Tuning a minibinder against a CENP-V/GFA domain-containing protein

The target is a CENP-V/GFA domain-containing protein from Botryosphaeriales.

Target sequence: MSSDNLITYRGNCHCGQVKFTAALRDIRTYPIIRCNCSICTKNGYLLVYPKRENVKFISGEDSLSDYLFATKTKPHRFCRNCGTSILIDFEKADVEALRSIFAVNLRTFVDIEDVMNELQFRDVDGKSKCNPPYQVPF

Starting binder sequence: QNEERSERIKLLIDILEEVLEKNGGNGSFFINGSNPTSSSISWIIQSAKQMMQDIDDGEFADEEDIEKLESELFTFLSYLAAQ

Structure prediction before any mutation:
């Protein structure tokens, strides 16, 4: 008997070039981390952390571009056509165990706006905890 | 069920233990240059390992306690992942 509690969520960028699935525990059953750090704020990230093996690109993986900053070991991948932020890829992270997961932007899930009010959020203060502080580039 | 819960916790333990090792194995832990207390990180790891041992021993693992621990680990992941 399988005790698989995973739900397969479909996701896409706004223009539709990037399409993927992510298998996760029901996102309504646990708090979603909502970080106030600069990149999460600017990209609108609401991150979930599926195992890498549980994320499958249906099409358009080659339409992603990478944004690298700070340590430059964690590409932030977005659709180069429409700009939608899809995920953070840990394949080259210094911590090897971290390489087995993605951080996926749940805002990209199909019909996520219909269930947003059913989600539980835990606000975390990445702005204060991440050092060095983000320097406003003016 | 309990095995799935154990796998969730084991992955996060592996991540946190390797982070401690990369910091020279001392009690200090840095998130993007911040230094959260090593006792907090060690406590999370110890609690997760005890919970896994209880599951392996066939004891009941309270889902609320697992979720609390998991939420703490996801918090640390958010600091690592968003940078």
């Amino acid at each position: 008997m399988s005790s698989d509690n995973l739900i397969t969520y479909r996701g896409n960028c706004h223009c539709g070039q990037v399409k993927f699935t992510a298998a996760l525990r029901d996102i309504r059953t646990y708090p979603i981390i909502r970080c106030n750090c600069s990149i999460c704020t600017k990209n609108g990230y609401l991150l979930v952390y599926p195992k890498r093996e549980n994320v499958k690109f249906i099409s358009g993986e080659d339409s992603l571009s990478d944004y690298l900053f700070a340590t430059k070991t964690k590409p932030h991948r977005f659709c180069r056509n429409c700009g939608t932020s899809i995920l953070i890829d840990f394949e080259k992270a210094d911590v090897e165990a971290l390489r087995s997961i993605f951080a996926v932007n749940l805002r990209t899930f199909v019909d996520i706006e219909d269930v947003m009010n059913e989600l539980q959020f835990r606000d975390v203060d990445g702005k204060s905890k991440c050092n060095p502080p983000y320097q406003v580039p003016f | 069920q309990n095995e799935e819960r154990s796998e969730r916790i084991k992955l996060l333990i592996d991540i946190l233990e390797e982070v401690l090792e990369k910091n020279g194995g001392n009690g200090s832990f840095f998130i993007n240059g911040s230094n959260p207390t090593s006792s907090s990180i060690s406590w999370i790891i110890q609690s997760a390992k005890q919970m896994m041992q209880d599951i392996d021993d066939g004891e009941f693992a309270d889902e609320e306690d697992i979720e609390k621990l998991e939420s703490e680990l996801f918090t640390f992941l958010s600091y690592l992942a968003a940078q």

All structures and outcomes here are computed predictions, not laboratory measurements.

With the starting binder as the template, the best design so far, what does R8→F in helix 1 do?

Result: The swap is predicted to be highly beneficial. Binder R8 sits against target R25, positive beside positive, whereas phenylalanine reaches target Y49 and I101. It probably trades repulsion for hydrophobic packing. This mutant becomes the template.

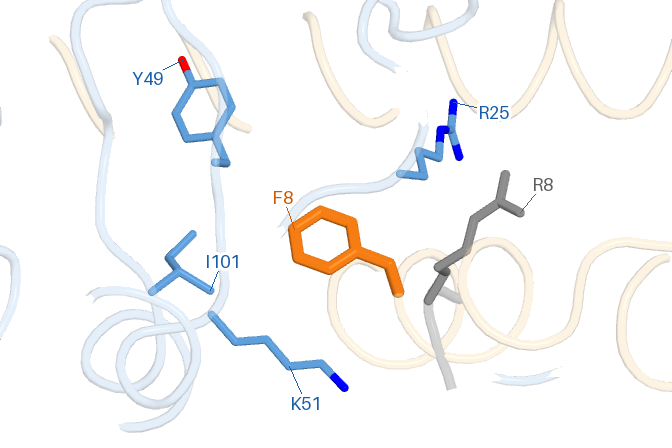
R8→F, with the old side chain gray, the new one orange, and target R25, Y49, K51 and I101 blue. In every panel, a dashed line is a polar contact in that particular model; only those that persist from model to model count as bonds in the text.

How does L77→W in helix 3 fare?

Result: It is predicted to be severely damaging. The leucine rests against target Y49 and I101. Tryptophan may be too bulky there, but the mutant cannot be placed reliably enough to tell. The template stands.

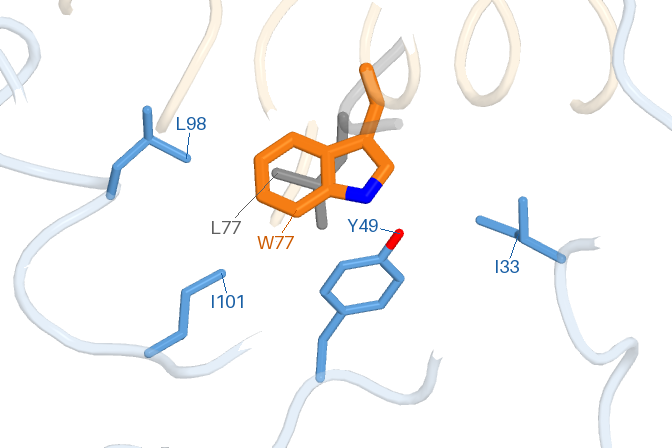
L77→W with target I33, Y49, L98 and I101.

What about E70→M in the same helix?

Result: A much weaker binder is expected. Binder E70 forms a salt bridge with target R25 and touches target P31. Uncharged methionine only grazes that arginine, so the lost charge pair is the likely cause. Glutamate stays.

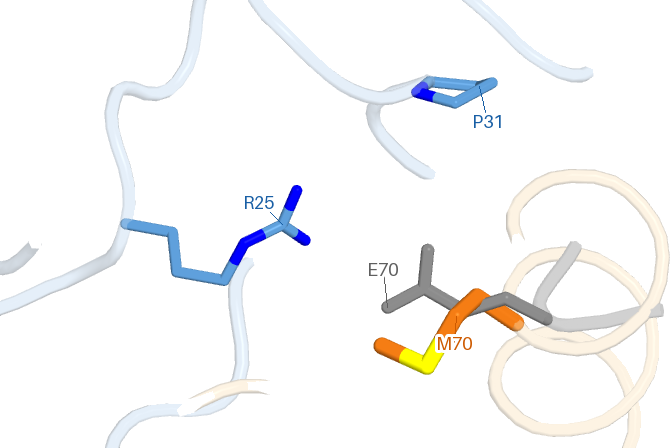
E70→M with target R25 and P31.

What follows from E4→L, M51→I and S78→H, one in each helix?

Result: The set is predicted to be highly deleterious and is dropped. Binder position 4 trades a salt bridge with target K51 for wider packing. Histidine keeps serine's contact with target I33, adding target C35 and V124 and a hydrogen bond to target Y49. Binder position 51 has no lasting contact either way. These contacts do not readily explain the loss.

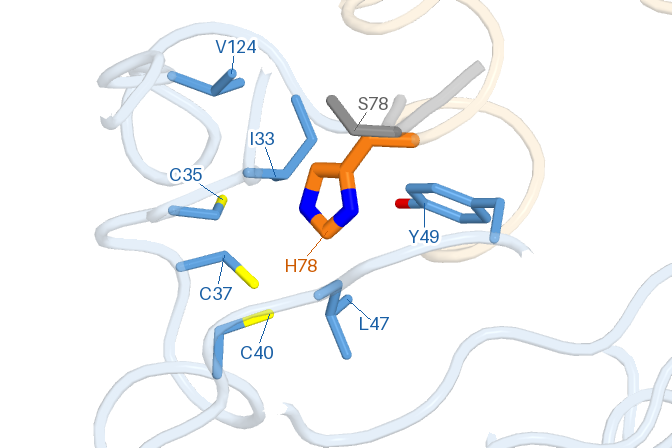
S78→H with target I33, C35, Y49 and V124.

Does E70→R help or hurt?

Result: It is expected to hurt greatly and is not kept. The salt bridge to target R25 becomes a meeting of like charges. Binder E67 pairs with that arginine instead, apparently without making up the difference.

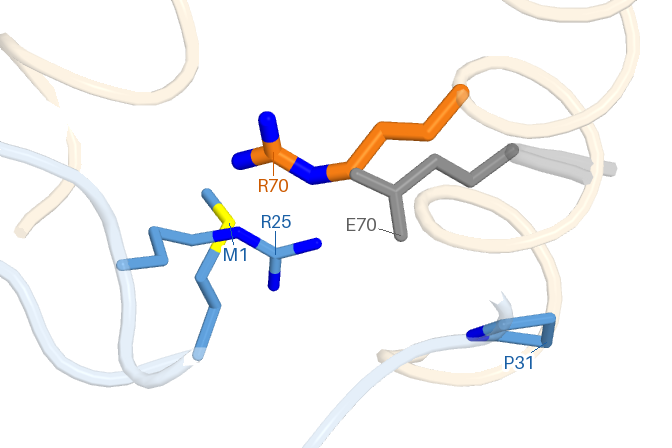
E70→R with target M1, R25 and P31.

How does a mutant carrying E3→Q in helix 1 and E72→S and Y79→R in helix 3 compare?

Result: It is expected to bind far more weakly, so the template stands. Binder Y79 lies across target V124, G126, K129 and C130, of which arginine retains only K129. The other two positions have marginal contact at most. Losing the aromatic ring may matter, though no swap is isolated.

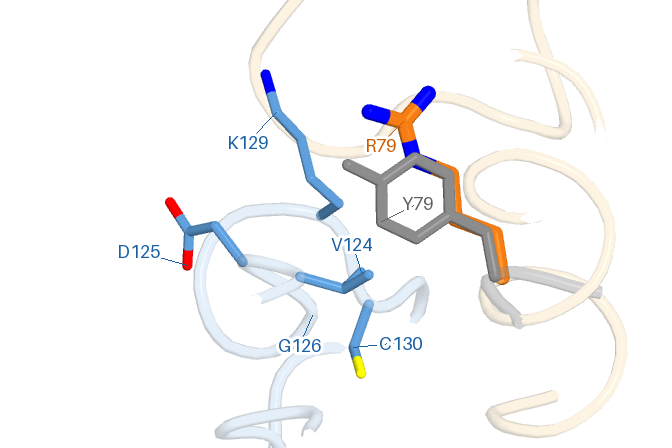
Y79→R with target V124, G126, K129 and C130.

What do I15→A in helix 1, I31→L in a loop and L80→V in helix 3 do together?

Result: They are predicted to be damaging and are dropped. Binder position 15 loses target A97, although both shortened side chains still meet target L98. Binder L31 gains packing along target S128 to N131. Reduced hydrophobic bulk on the helices may outweigh that gain.

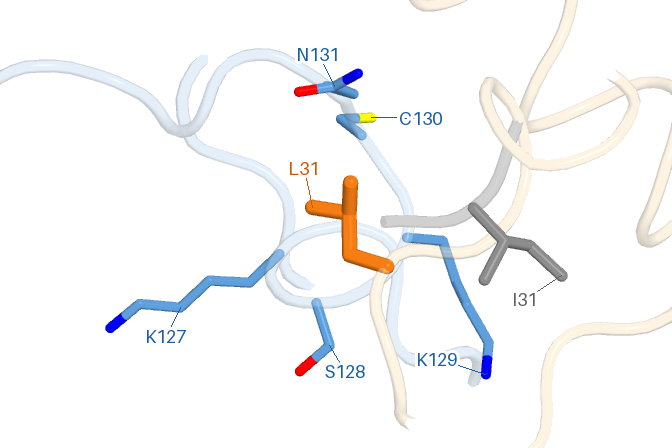
I31→L with target K127 to N131, the old binder overlaid on the new pose.

What is the effect of the loop swap N35→E?

Result: It is predicted to be neutral. Asparagine only brushes target K129, and glutamate forms no lasting pair with that lysine despite its opposite charge. The template is unchanged.

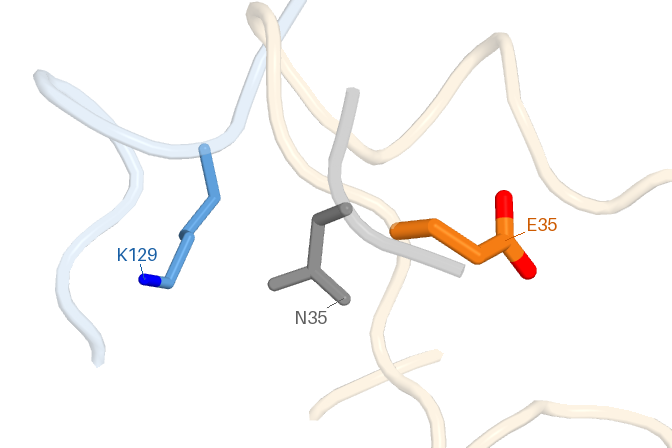
N35→E with target K129.

What if E4→L and S78→H come with A82→V in helix 3?

Result: The combination is predicted to be advantageous and becomes the template. Binder L4 gives up the salt bridge to target K51 but lies against target S2, N5, L6 and R25. Binder H78 meets target I33 and C35, and valine settles on target I39, where alanine had only glancing contacts nearby. The earlier mutant sharing two of these swaps had M51→I instead, so adding valine, retaining binder M51, or both could explain the reversal.

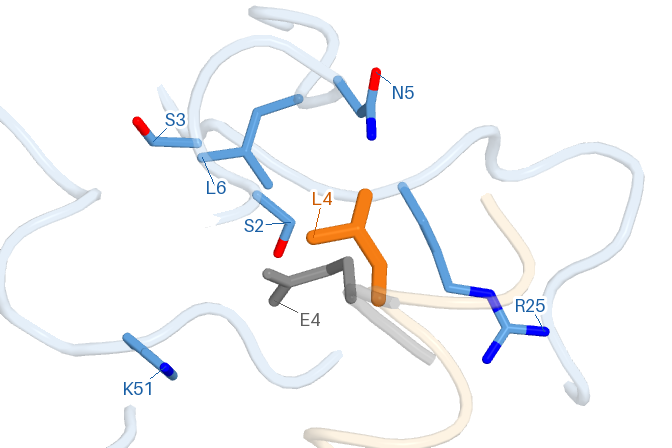
E4→L with target S2, N5, L6, R25 and K51.

How does this template respond to E70→N?

Result: The swap is predicted to be strongly deleterious and is discarded. Asparagine holds neither target R25 nor P31, suggesting that polarity cannot substitute for glutamate's charge and reach.

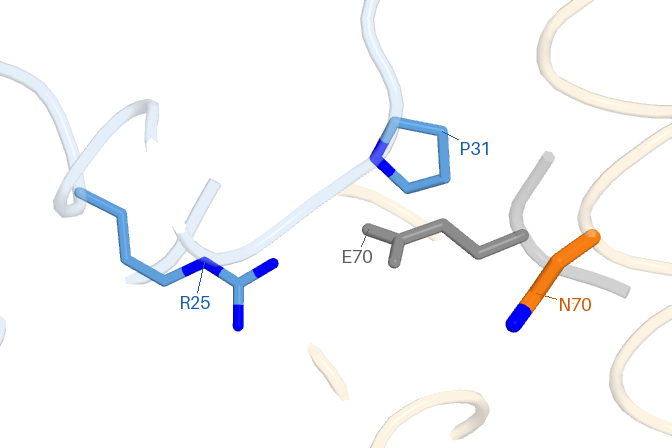
E70→N with target R25 and P31.

What happens with R5→L in helix 1, plus E70→D and Y79→Q?

Result: The mutant is expected to be a far weaker binder and is set aside. The original residues engage target R25 and the patch around target K129, but their replacements cannot be positioned with confidence. Aspartate keeps the charge and may lack the reach, although either companion swap could be responsible.

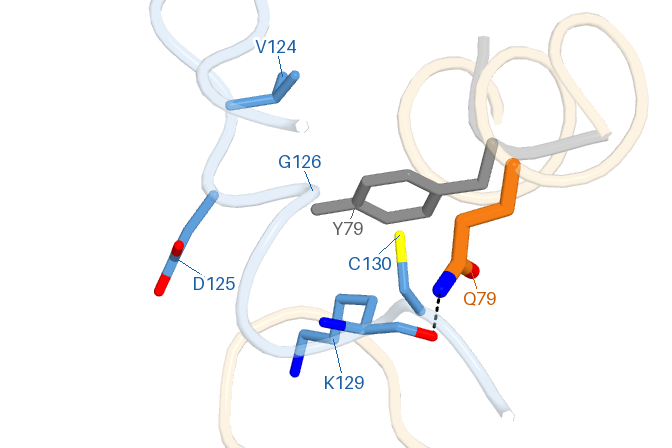
Y79→Q with target V124, G126, K129 and C130.

What does I31→V do in the loop?

Result: It is predicted to be tolerated, without gain, and is not adopted. Isoleucine leans on target K129, while the smaller valine just skims target K129 and N131. That packing seems to contribute little.

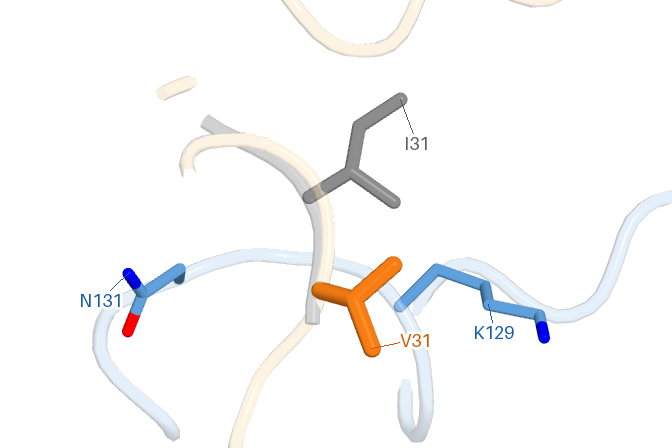
I31→V with target K129 and N131.

How does K68→N in helix 3 fare?

Result: The prediction is neutral, and lysine stays. Its faint contact with target R122 disappears, so there is probably little to lose.

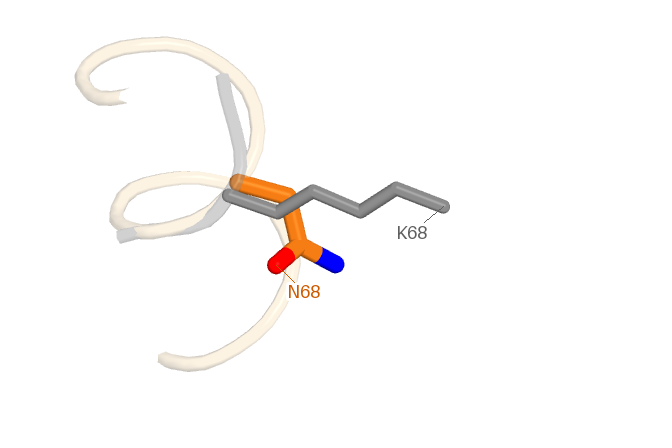
K68→N, with no target residue near enough to draw.

What about F74→L, further along that helix?

Result: Binding is expected to be about the same. Phenylalanine covers target Y30, P31, I33 and Y49. Leucine keeps all but Y30, which binder F8 picks up, so an aliphatic side chain appears sufficient. The template retains phenylalanine.

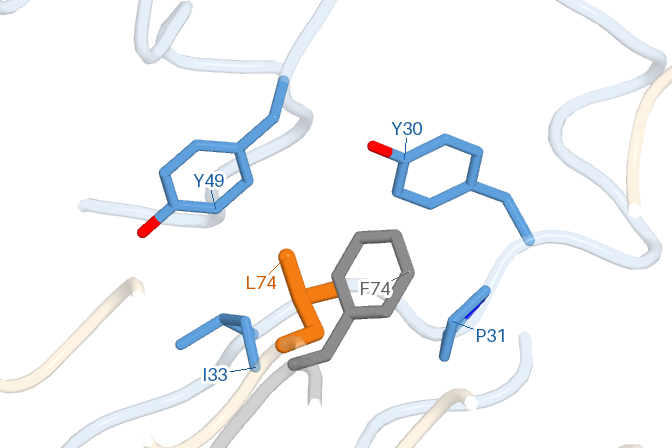
F74→L with target Y30, P31, I33 and Y49.

What comes of combining D14→K in helix 1 with L77→V and Y79→W?

Result: The swaps are expected to hurt and are dropped. Lysine makes fuller contact with target A97, but valine loses target Y49 and I101, and tryptophan exchanges target V124 and C130 for G126. Blame cannot be assigned, though this and L77→W are consistent with binder position 77 needing leucine's size.

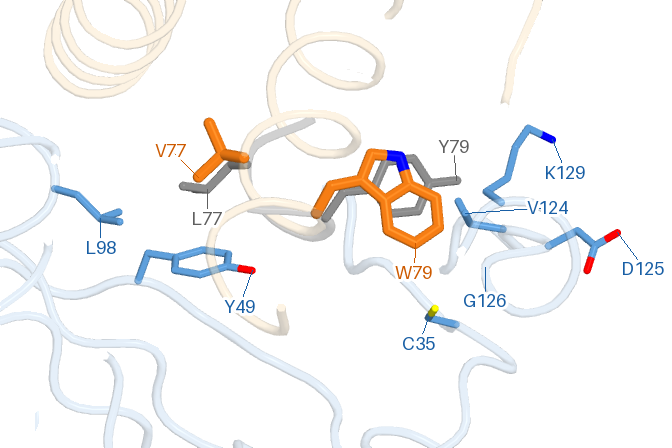
Y79→W and L77→V with target Y49, L98, V124, G126 and K129.

How do E70→N, Y79→I and A81→P, all in helix 3, perform?

Result: They are predicted to be very damaging, and the template stands. No reliable bound arrangement emerges. E70→N is already costly alone, and proline may also distort the helix where binder A81 meets target Y49 and F90.

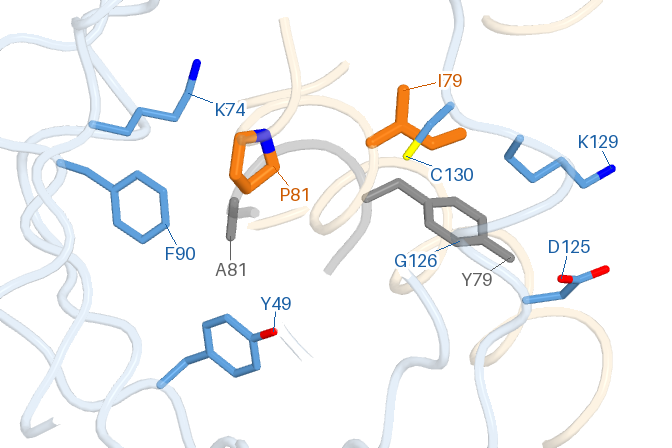
Y79→I and A81→P with target Y49, F90, K129 and C130.

What do E7→D in helix 1, G33→P in the loop and S71→L in helix 3 bring?

Result: A stronger binder is expected, and this mutant becomes the template. Binder position 7 trades a hydrogen bond to target S2 for contact with target M1. Leucine keeps serine's packing against target R122 without its hydrogen bond. Proline scarcely reaches target N131, but binder F30 gains a backbone hydrogen bond to that residue. A stiffer loop might help, though no swap can be credited alone.

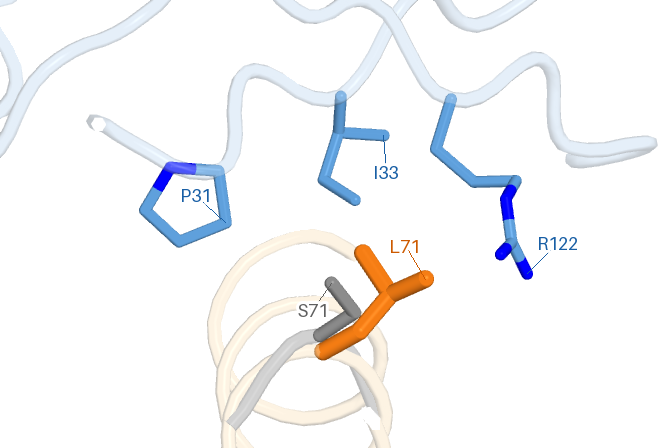
S71→L with target P31, I33 and R122.

What if the loop swaps I31→L and T37→D accompany F74→L?

Result: The mutant is predicted to be neutral and is not adopted. Binder position 31 stays marginal, and aspartate loses threonine's contact with target K129. Binder L74 gains target I33 while ceding target Y30 to binder F8. These shifts may be minor or may cancel.

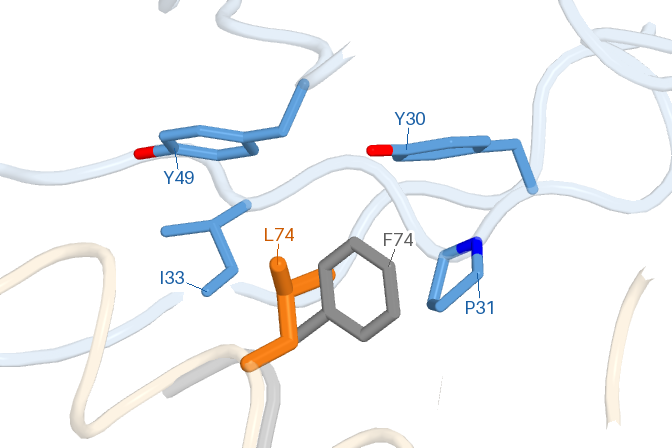
F74→L with target Y30, P31, I33 and Y49.

The best design overall carries E4→L, E7→D, R8→F, G33→P, S71→L, S78→H and A82→V. Its interface is modelled with confidence, and it is expected to be a much stronger binder than the start.

Final sequence: QNELRSDFIKLLIDILEEVLEKNGGNGSFFINPSNPTSSSISWIIQSAKQMMQDIDDGEFADEEDIEKLELELFTFLHYLAVQ

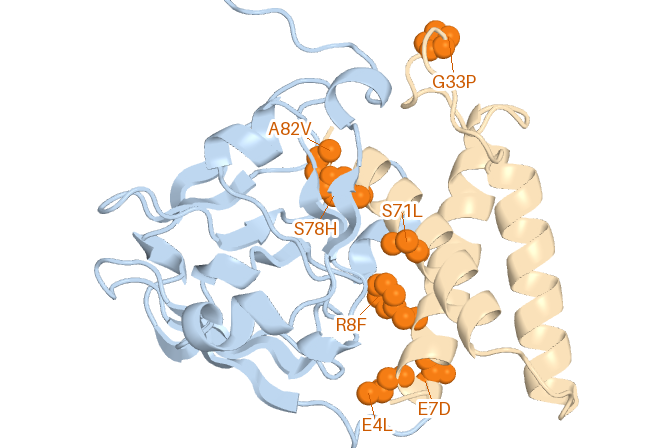
The final complex, with the target pale blue, the binder pale orange and side chains that differ from the start as orange spheres.

The predictions favor a binder that covers target Y49 and I101 with hydrophobic side chains, phenylalanine at position 8 and leucine at 77, and pairs glutamate at 70 with target R25. Binder position 74 accepts phenylalanine or leucine. On the weaker evidence of combined swaps, they favor keeping binder I15 and L80 against target L98 and binder Y79 against target V124, K129 and C130. Binder L4, H78 and V82 are supported only as a group, as are D7, P33 and L71.

The predictions argue against arginine at binder positions 8 or 70 near target R25, an uncharged residue at 70 and tryptophan at 77. Less certainly, they disfavor shortening binder L77, replacing Y79 or putting proline at 81. The single swaps at peripheral binder positions 31, 35 and 68 make little predicted difference.